# Fitting a Nanobody to a Charged Helix on a TPP-Binding Domain

Some protein surfaces offer a binder one obvious greasy pocket. This one does not. The site centers on a helix where charged, polar and oily residues sit almost side by side: Arg142, Leu143, Asn146, Val147, Glu149 and Thr150. Around it lie loops carrying Tyr134, Arg135 and Asp136. A binder has to pair charges, satisfy polar groups and still bury some hydrophobic surface, all within a small area.

The target is a thiamine pyrophosphate enzyme N-terminal TPP-binding domain-containing protein from Pseudomonadota, possibly one domain of a longer chain. The binder is a nanobody, numbered sequentially along the chain shown.

Target sequence: MSNLHYTIIEQIHNAGITHIISVPDGYLAPMIKKIENDDSLHLTHAAREEEALAIASGLAMAGKKPMVLMQNSGFLNSIGCFATLCQNYRTPFVLLIANRGNLYDKNNYDIPKIRYMDGLVRSMNLLSYSCHQYRDEDNLVRLAQNVAETAGEPTLLMLDYPPEQSAC

Starting nanobody: QVQLQESGGGSVQAGGSLRLSCVASGSTGIVVNMDWYRQAPGKQRELVAGITNRGETVYGDFVKGRFTISRDNAKNTVYLQMDSLKPEDTAVYYCAALVLEPSGEIPLYWGHGTQVTVSS

Predicted complex (target, then binder):
Amino acid sequence: MSNLHYTIIEQIHNAGITHIISVPDGYLAPMIKKIENDDSLHLTHAAREEEALAIASGLAMAGKKPMVLMQNSGFLNSIGCFATLCQNYRTPFVLLIANRGNLYDKNNYDIPKIRYMDGLVRSMNLLSYSCHQYRDEDNLVRLAQNVAETAGEPTLLMLDYPPEQSAC
Amino acid sequence: QVQLQESGGGSVQAGGSLRLSCVASGSTGIVVNMDWYRQAPGKQRELVAGITNRGETVYGDFVKGRFTISRDNAKNTVYLQMDSLKPEDTAVYYCAALVLEPSGEIPLYWGHGTQVTVSS
């Protein structure tokens, strides 16, 4: 089992994150349910990825530490908004992306959505946190938040499912 | 290209102290995080302590308040003060640095390691 998937609530708290904005996604549903059950977290459901990015950007400008949950296809659809609201206005937050291509079996990393994300990350110089060098106790969300605050833009934290050796 | 140089390792009797240092040089980016890992023979590498460029720290469970990590951002240097050392702390200690490059890449660099030996 991916340790990040089971430790996400602890990692959210360790990062100082208090606001979660989710776009509905069946892949993230168990994680969203855990967030719903934590009374100390403010969960907002956005209908569209652009709205989630706008809400998170506003919270970051107000000095809060938001985290956005969405699927990689949703991120691909919101690139223009990301460039404008997040990169241009320099709003730091963690963007947790369900990196979907095939949920559970063979050679799922070869699916085109995953390959498009890899290419996009490189071509747009997106801050992508792929760090299976760190153990779960390294607080991957906390490190992604610190990268975002240092760079002045969101850090993409990619969640692969099922986990390979790198549970990031 | 970033190079990490560890120093301060050595031999000490149980109950003693050592202070490890690691200097990150050659950076074209921002050293966002500096960590200490250790690896004993036949064991997996494990996190000892980490510190961000903002001063936030984490410690491995086995530390139990015996070690303190600190950082001098101006010198890109991280320190690990190790007190109340035990024979089970014997390992090679590695420095690691997470760097935010101007390209947007976030590579992790490793040092060569320094031996810490704690005798009974």

Nothing here is measured: the structures are model-generated, and each effect on binding is a prediction made by scoring those modelled interfaces.

In the starting model, the nanobody's CDR1 and CDR2 loops cover the helix. Binder Arg54 pairs with target Glu149, Glu56 with Arg142, and Asn53 hydrogen-bonds to Asn146 and Thr150. CDR3 supplies mostly hydrophobic side chains, including Leu98, Ile106 and Leu108, which reach Tyr134, Val147 and their neighbors. Each mutant below is built on the best design so far and compared with it.

## T52I/N53D

This mutant changes two neighbors in CDR2. Under T52I/N53D, predicted affinity for the target goes down sharply. In the starting design, Thr52 rests on Asn146 while Asn53 hydrogen-bonds to Asn146 and Thr150. With Ile52 and Asp53, the model finds no placement it can trust, so there are no new contacts to read. One plausible factor is that Asp53 adds negative charge to a region that already holds Glu149, but the pair cannot be separated. The starting design remains the reference.

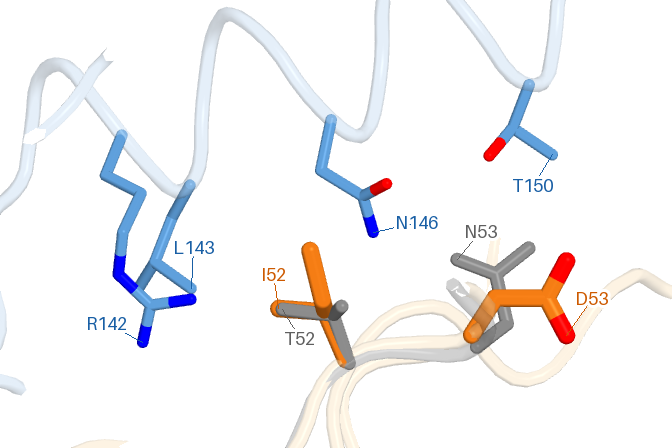
T52I/N53D laid onto the earlier design's pose, with old side chains gray, new ones orange, and target residues Arg142, Leu143, Asn146 and Thr150 blue. The close-ups each come from a single predicted structure, whose polar contacts are dashed; the text counts only contacts that most of the models share.

## R54K/L108E

One substitution is in CDR2, the other near the end of CDR3. As far as binding the target goes, R54K/L108E is predicted to be beneficial. Arg54 makes a salt bridge with Glu149; Lys54 instead hydrogen-bonds to that residue's backbone. Leu108 lies against Gln133 and Tyr134; Glu108 stays against Tyr134 and its side chain adds a hydrogen bond to the backbone of Arg135. Framework residue Tyr37 also gains contacts with Asp136 and Asn139. An acidic side chain probably suits the surroundings of Arg135 better than an oily one, though the pair shares the credit for now. Lys54 and Glu108 are carried forward.

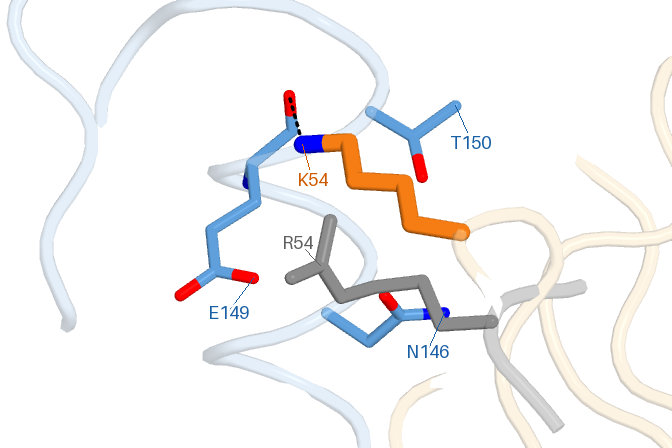
R54K, shown with target residues Asn146, Glu149 and Thr150.

## I30L/I51Q

Here one residue changes in CDR1 and one in CDR2. Upon I30L/I51Q, the complex with the target is predicted to form far less readily. Ile30 sits against Thr150, while Ile51 only grazes Arg142. Neither Leu30 nor Gln51 ends up in a dependable modelled position. Gln51 puts a polar group where a hydrophobic one had been, which may be part of the trouble, but I30L cannot be cleared of blame. The best design so far keeps both isoleucines.

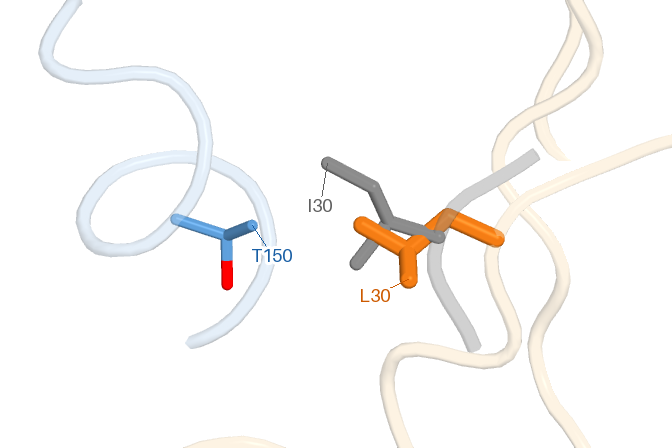
I30L, shown with target residue Thr150.

## V32I

This single substitution in CDR1 adds just one carbon. Variant V32I, scored against the target: a large predicted loss in affinity. Val32 rests on Thr150, and its backbone hydrogen-bonds to Asn146. With Ile32 the model no longer commits to a pose. Since the two side chains are equally oily, the likeliest issue is size: there may be little spare room at this point on the helix. Val32 stays.

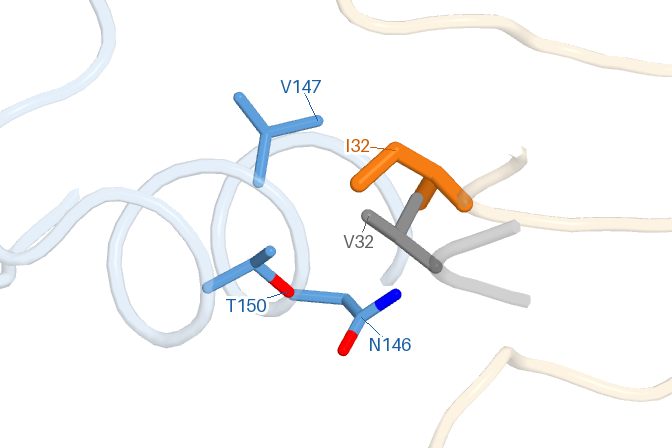
V32I, shown with target residues Asn146, Val147 and Thr150.

## V58I

The same small enlargement is now made at the far end of CDR2. Carrying V58I, the binder is, in relation to the best design so far, predicted to be improved in binding. Val58 touches Arg142; Ile58 keeps that contact and also reaches Asn14. Asn33 meanwhile loses its contacts with Leu143 and Asn146, so the change is not free. The extra hydrophobic surface presumably outweighs that loss. Ile58 joins Lys54 and Glu108 in the best design so far.

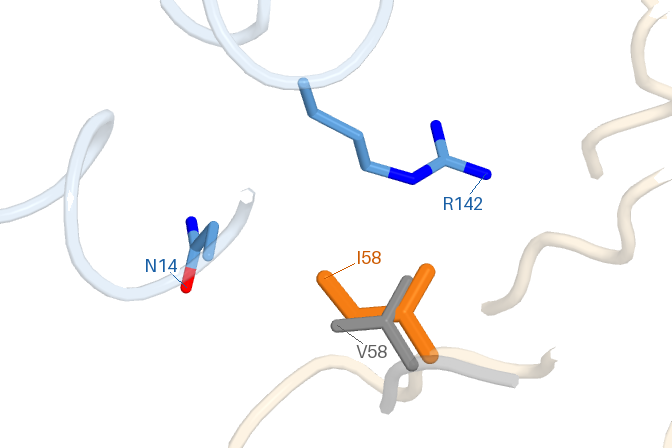
V58I, shown with target residues Asn14 and Arg142.

## D35P

Position 35 lies at the end of CDR1. Under D35P, predicted affinity for the target drops steeply. Asp35 forms a salt bridge with Arg142, pairing opposite charges at the heart of the site. Proline has no charge to offer in return, and the model gives no reliable pose for it. Losing the partner of Arg142 is a reasonable explanation, although proline's rigidity could also disturb the loop. Asp35 is retained.

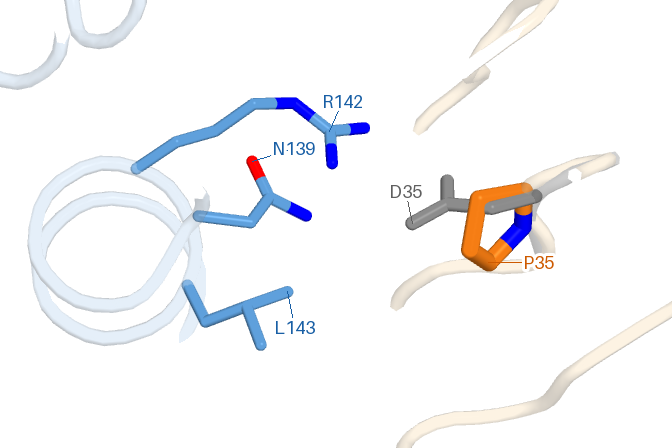
D35P laid onto the earlier design's pose, with target residues Asn139, Arg142 and Leu143.

## I58V/E105Q

This mutant returns position 58 to valine and also neutralizes a CDR3 glutamate. As far as binding the target goes, I58V/E105Q is predicted to be strongly detrimental. Val58 still touches Arg142 but gives up Asn14, as its smaller size would suggest. Position 105 has no lasting target contact with either side chain. The shorter residue at 58 fits the direction of the result, but the contacts do not account for its full size, and E105Q may contribute in a way they do not show. Ile58 and Glu105 stay.

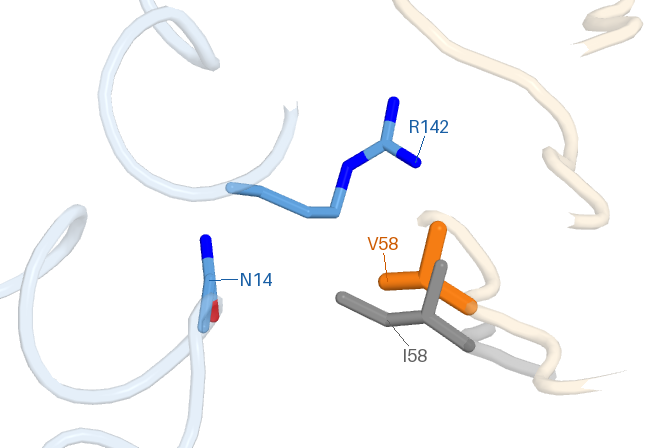
I58V, shown with target residues Asn14 and Arg142.

## E56S/L98A

Both substitutions trim a side chain, one in CDR2 and one in CDR3. Upon E56S/L98A, the complex is predicted to form much less readily. Glu56 now makes a salt bridge with Lys65, despite sitting near the like-charged Glu149. Ser56 loses that charge pairing and offers only a backbone hydrogen bond to Arg142. Leu98 touches Tyr134 and Leu143; Ala98 keeps only Leu143. Val32 also loses its contacts with Asn146 and Val147, though its backbone regains a hydrogen bond to Asn146. Lost charge pairing and lost hydrophobic surface both point the same way, and this mutant cannot rank them. Glu56 and Leu98 remain.

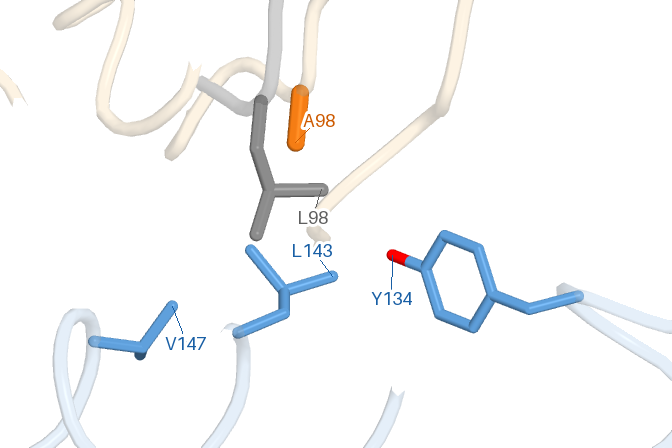
L98A, shown with target residues Tyr134, Leu143 and Val147.

## V32Y/I106M

Position 32 changes again, this time together with Ile106 in CDR3. Variant V32Y/I106M, scored against the target: a large predicted loss in affinity. Val32 sits among Asn146, Val147 and Thr150. Ile106 lies against Leu127 and Val147, and its backbone hydrogen-bonds to Tyr134. Neither replacement settles into a believable position. Tyrosine is far larger than valine, so crowding is a fair guess, in keeping with V32I; the part played by I106M is unknown. The best design so far is unchanged.

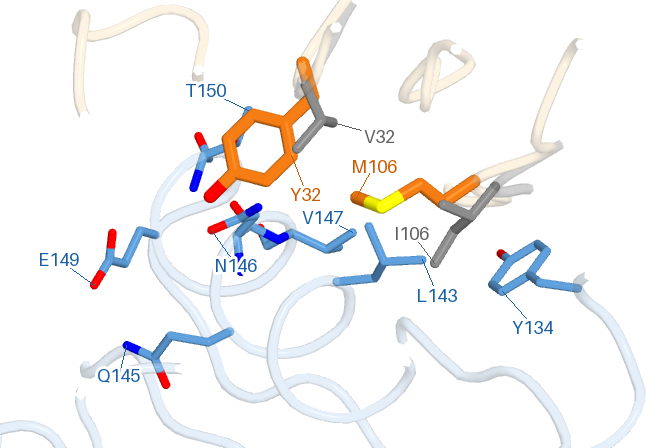
V32Y/I106M laid onto the earlier design's pose, with target residues Tyr134, Leu143, Gln145, Asn146, Val147, Glu149 and Thr150.

## E108L

This substitution puts the original leucine back at position 108, leaving Lys54 and Ile58 in place. Carrying E108L, the binder is, in relation to the best design so far, predicted to be badly impaired in binding. Leu108 still touches Tyr134 but cannot hydrogen-bond to the backbone of Arg135. Arg45 and Trp110 lose their contacts with Arg135 too, and Leu98 leaves Tyr134. Asn33 gains contacts with Leu143 and Asn146, evidently not enough to compensate. Because this is a single change, it suggests that glutamate's polar, acidic end matters here. Glu108 stays.

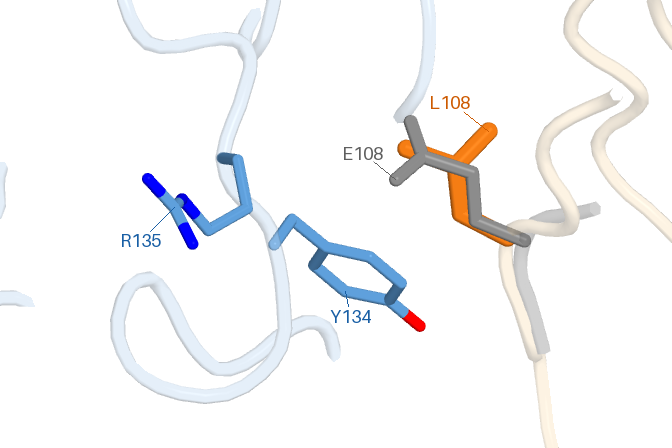
E108L, shown with target residues Tyr134 and Arg135.

## T52N/G104R

One substitution is in CDR2 and the other introduces a long, charged side chain in CDR3. Under T52N/G104R, predicted affinity for the target goes up. Thr52 only rests on Asn146; Asn52 does so and hydrogen-bonds to it as well. Gly104 merely brushes Leu127, whereas Arg104 forms a salt bridge with Glu153, hydrogen-bonds to the backbone of Asn125 and lies against Asn125 and Leu127. Lys54 also gains a salt bridge with Glu149. Arginine's charge and reach plausibly help, but Asn52 arrives with it, so the credit is shared. Both are carried forward.

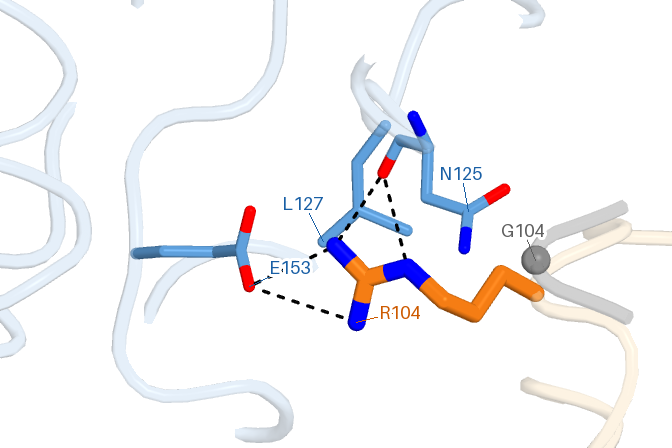
G104R, shown with target residues Asn125, Leu127 and Glu153.

## G50Q/N53Y

Two CDR2 positions receive larger side chains. As far as binding the target goes, G50Q/N53Y is predicted to be detrimental. Gln50 gains a hydrogen bond and packing contact with Arg142, which Gly50 scarcely meets. Yet Asp35 loses its salt bridge with the same arginine, and Tyr53 lacks the hydrogen bond that Asn53 makes to Thr150. A neutral glutamine is probably a poor trade for a charged partner, though N53Y may share the blame. Gly50 and Asn53 are kept.

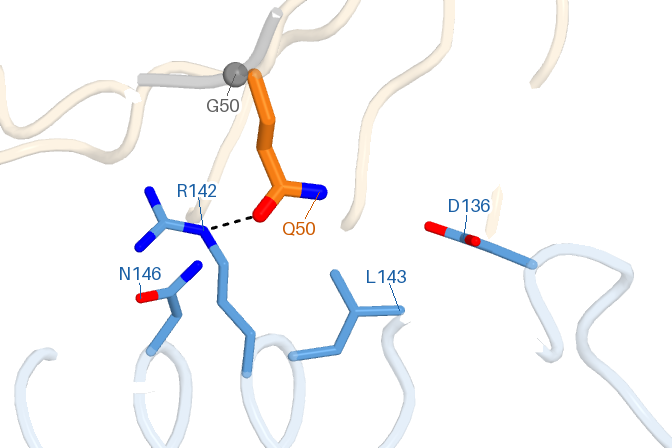
G50Q, shown with target residues Asp136, Arg142, Leu143 and Asn146.

## I58L/L98F

Two hydrophobic residues are exchanged for other hydrophobic residues. Upon I58L/L98F, the complex is predicted to form about as readily. Leu58 keeps Arg142 and adds Asn14. Phe98 holds on to Leu143 and meets Glu137, but leaves Tyr134 and Val147. Elsewhere, Tyr37 loses Asp136 while Arg104 gains a backbone hydrogen bond to Tyr129. Similar hydrophobic character may explain the even result, though two opposing effects could also cancel. The best design so far stands.

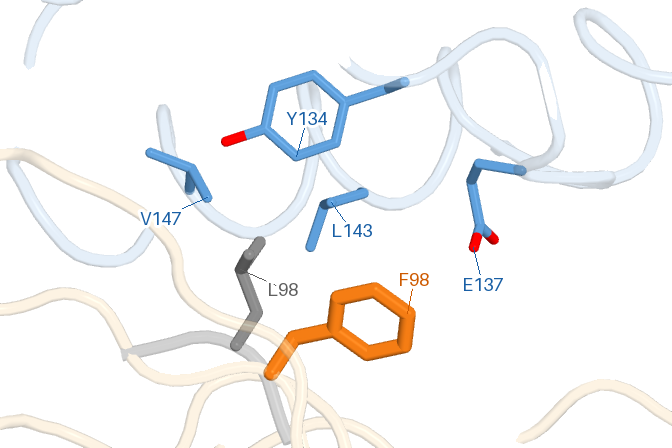
L98F, shown with target residues Tyr134, Glu137, Leu143 and Val147.

## I51Y

Position 51 returns, now on its own. Variant I51Y, scored against the target: a large predicted loss in affinity. Ile51 hardly meets Arg142. In the mutant, the backbone of Tyr51 hydrogen-bonds to Arg142 and Asn146, but the whole pose shifts: Asn52 loses Asn146, and Tyr37 loses its hydrogen bond to Asn139. Tyrosine's bulk probably pushes the loop out of its earlier arrangement. Ile51 stays.

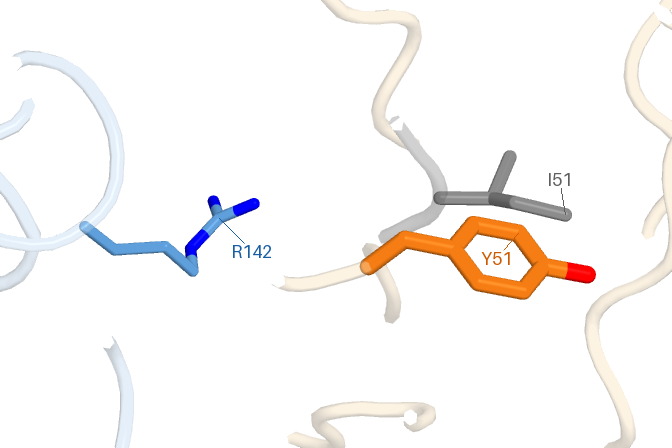
I51Y, shown with target residue Arg142.

## N33D

This CDR1 substitution exchanges an amide for an acid. Carrying N33D, the binder is, in relation to the best design so far, predicted to be nearly unchanged in binding. Asn33 only skims Arg142, Leu143 and Asn146. Asp33 makes a salt bridge with Arg142, rests on Leu143 and hydrogen-bonds to Asn146. That looks like a richer interface, yet the prediction barely moves. Perhaps Arg142, already paired with Asp35, gains little from a second acid. Asn33 is kept.

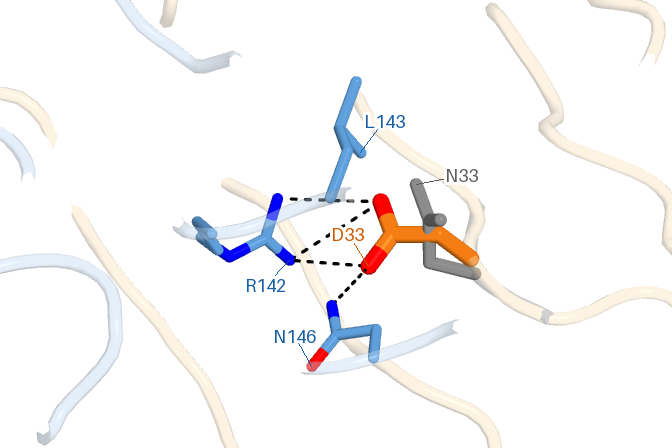
N33D, shown with target residues Arg142, Leu143 and Asn146.

## N33D/L98V

The same aspartate is now joined by a shorter side chain in CDR3. Under N33D/L98V, predicted affinity for the target holds roughly steady. Asp33 makes the same contacts as before. Val98 keeps Leu143 but gives up the contacts that Leu98 makes with Tyr134 and Val147, while the backbone of Ile106 gains a hydrogen bond to Gln133. Compared with N33D alone, the shorter side chain seems to cost little, perhaps because it is still hydrophobic. Neither substitution is adopted.

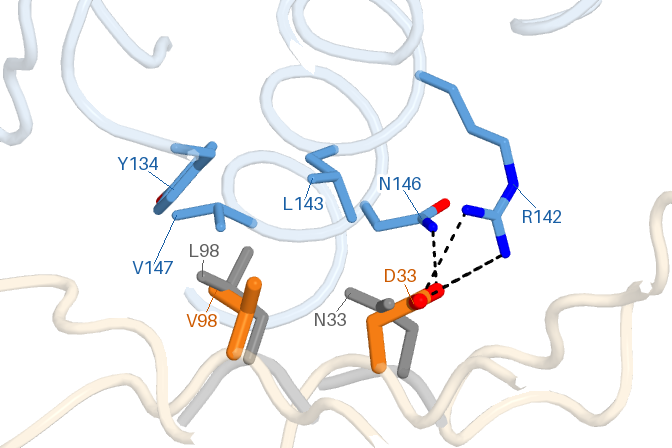
N33D/L98V, shown with target residues Tyr134, Arg142, Leu143, Asn146 and Val147.

## The design that comes out ahead

The overall best is the T52N/G104R mutant, which carries T52N, R54K, V58I, G104R and L108E relative to the start. It is predicted to bind far better than the starting nanobody, and its modelled interface is a confident one.

Final nanobody: QVQLQESGGGSVQAGGSLRLSCVASGSTGIVVNMDWYRQAPGKQRELVAGINNKGETIYGDFVKGRFTISRDNAKNTVYLQMDSLKPEDTAVYYCAALVLEPSREIPEYWGHGTQVTVSS

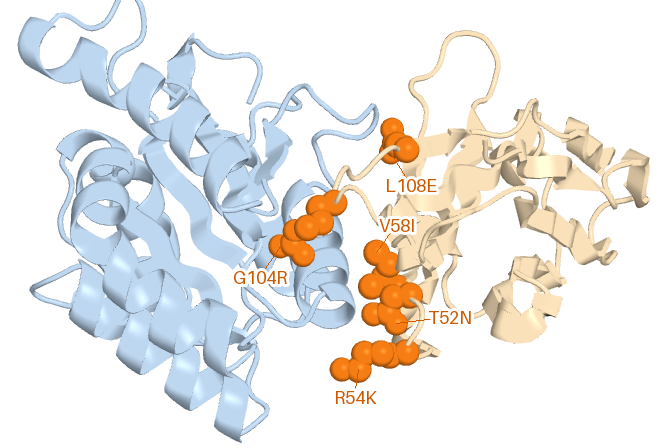
The whole final complex, with the target pale blue, the binder pale orange, and the side chains that differ from the start shown as orange spheres.

## What this target wants from a binder

The predictions favor a binder that answers the helix's charges and keeps its hydrophobic contacts compact. Arg142 wants an acid, and Asp35 supplies it; a second acid at position 33 is tolerated but adds no clear benefit. Near Arg135, position 108 favors glutamate over leucine, the clearest lesson here because the reversal was tried alone.

Position 32 favors valine: isoleucine alone is predicted to hurt badly, and tyrosine fares no better in a pair. Position 51 favors isoleucine over bulky tyrosine. At 58, isoleucine looks better than valine, and leucine may serve. Position 98 accepts leucine and probably valine or phenylalanine, while alanine appears only in a pair that does badly.

Other lessons are less certain. Asn52 and Arg104 arrive together, so their shares are unknown, although Arg104's pairing with Glu153 makes chemical sense. Lys54 meets Glu149 well in the final model, but its advantage over arginine is never isolated. Keeping Asn53, Glu56, Ile30 and Ile106 is the cautious choice, since every mutant that changes one of them is predicted to do worse, always with a second substitution present.

What the predictions advise against is extra bulk against the helix at 32 or 51, losing the acid at 35, and an oily side chain at 108. They also suggest that a longer list of contacts is no guarantee of better predicted binding.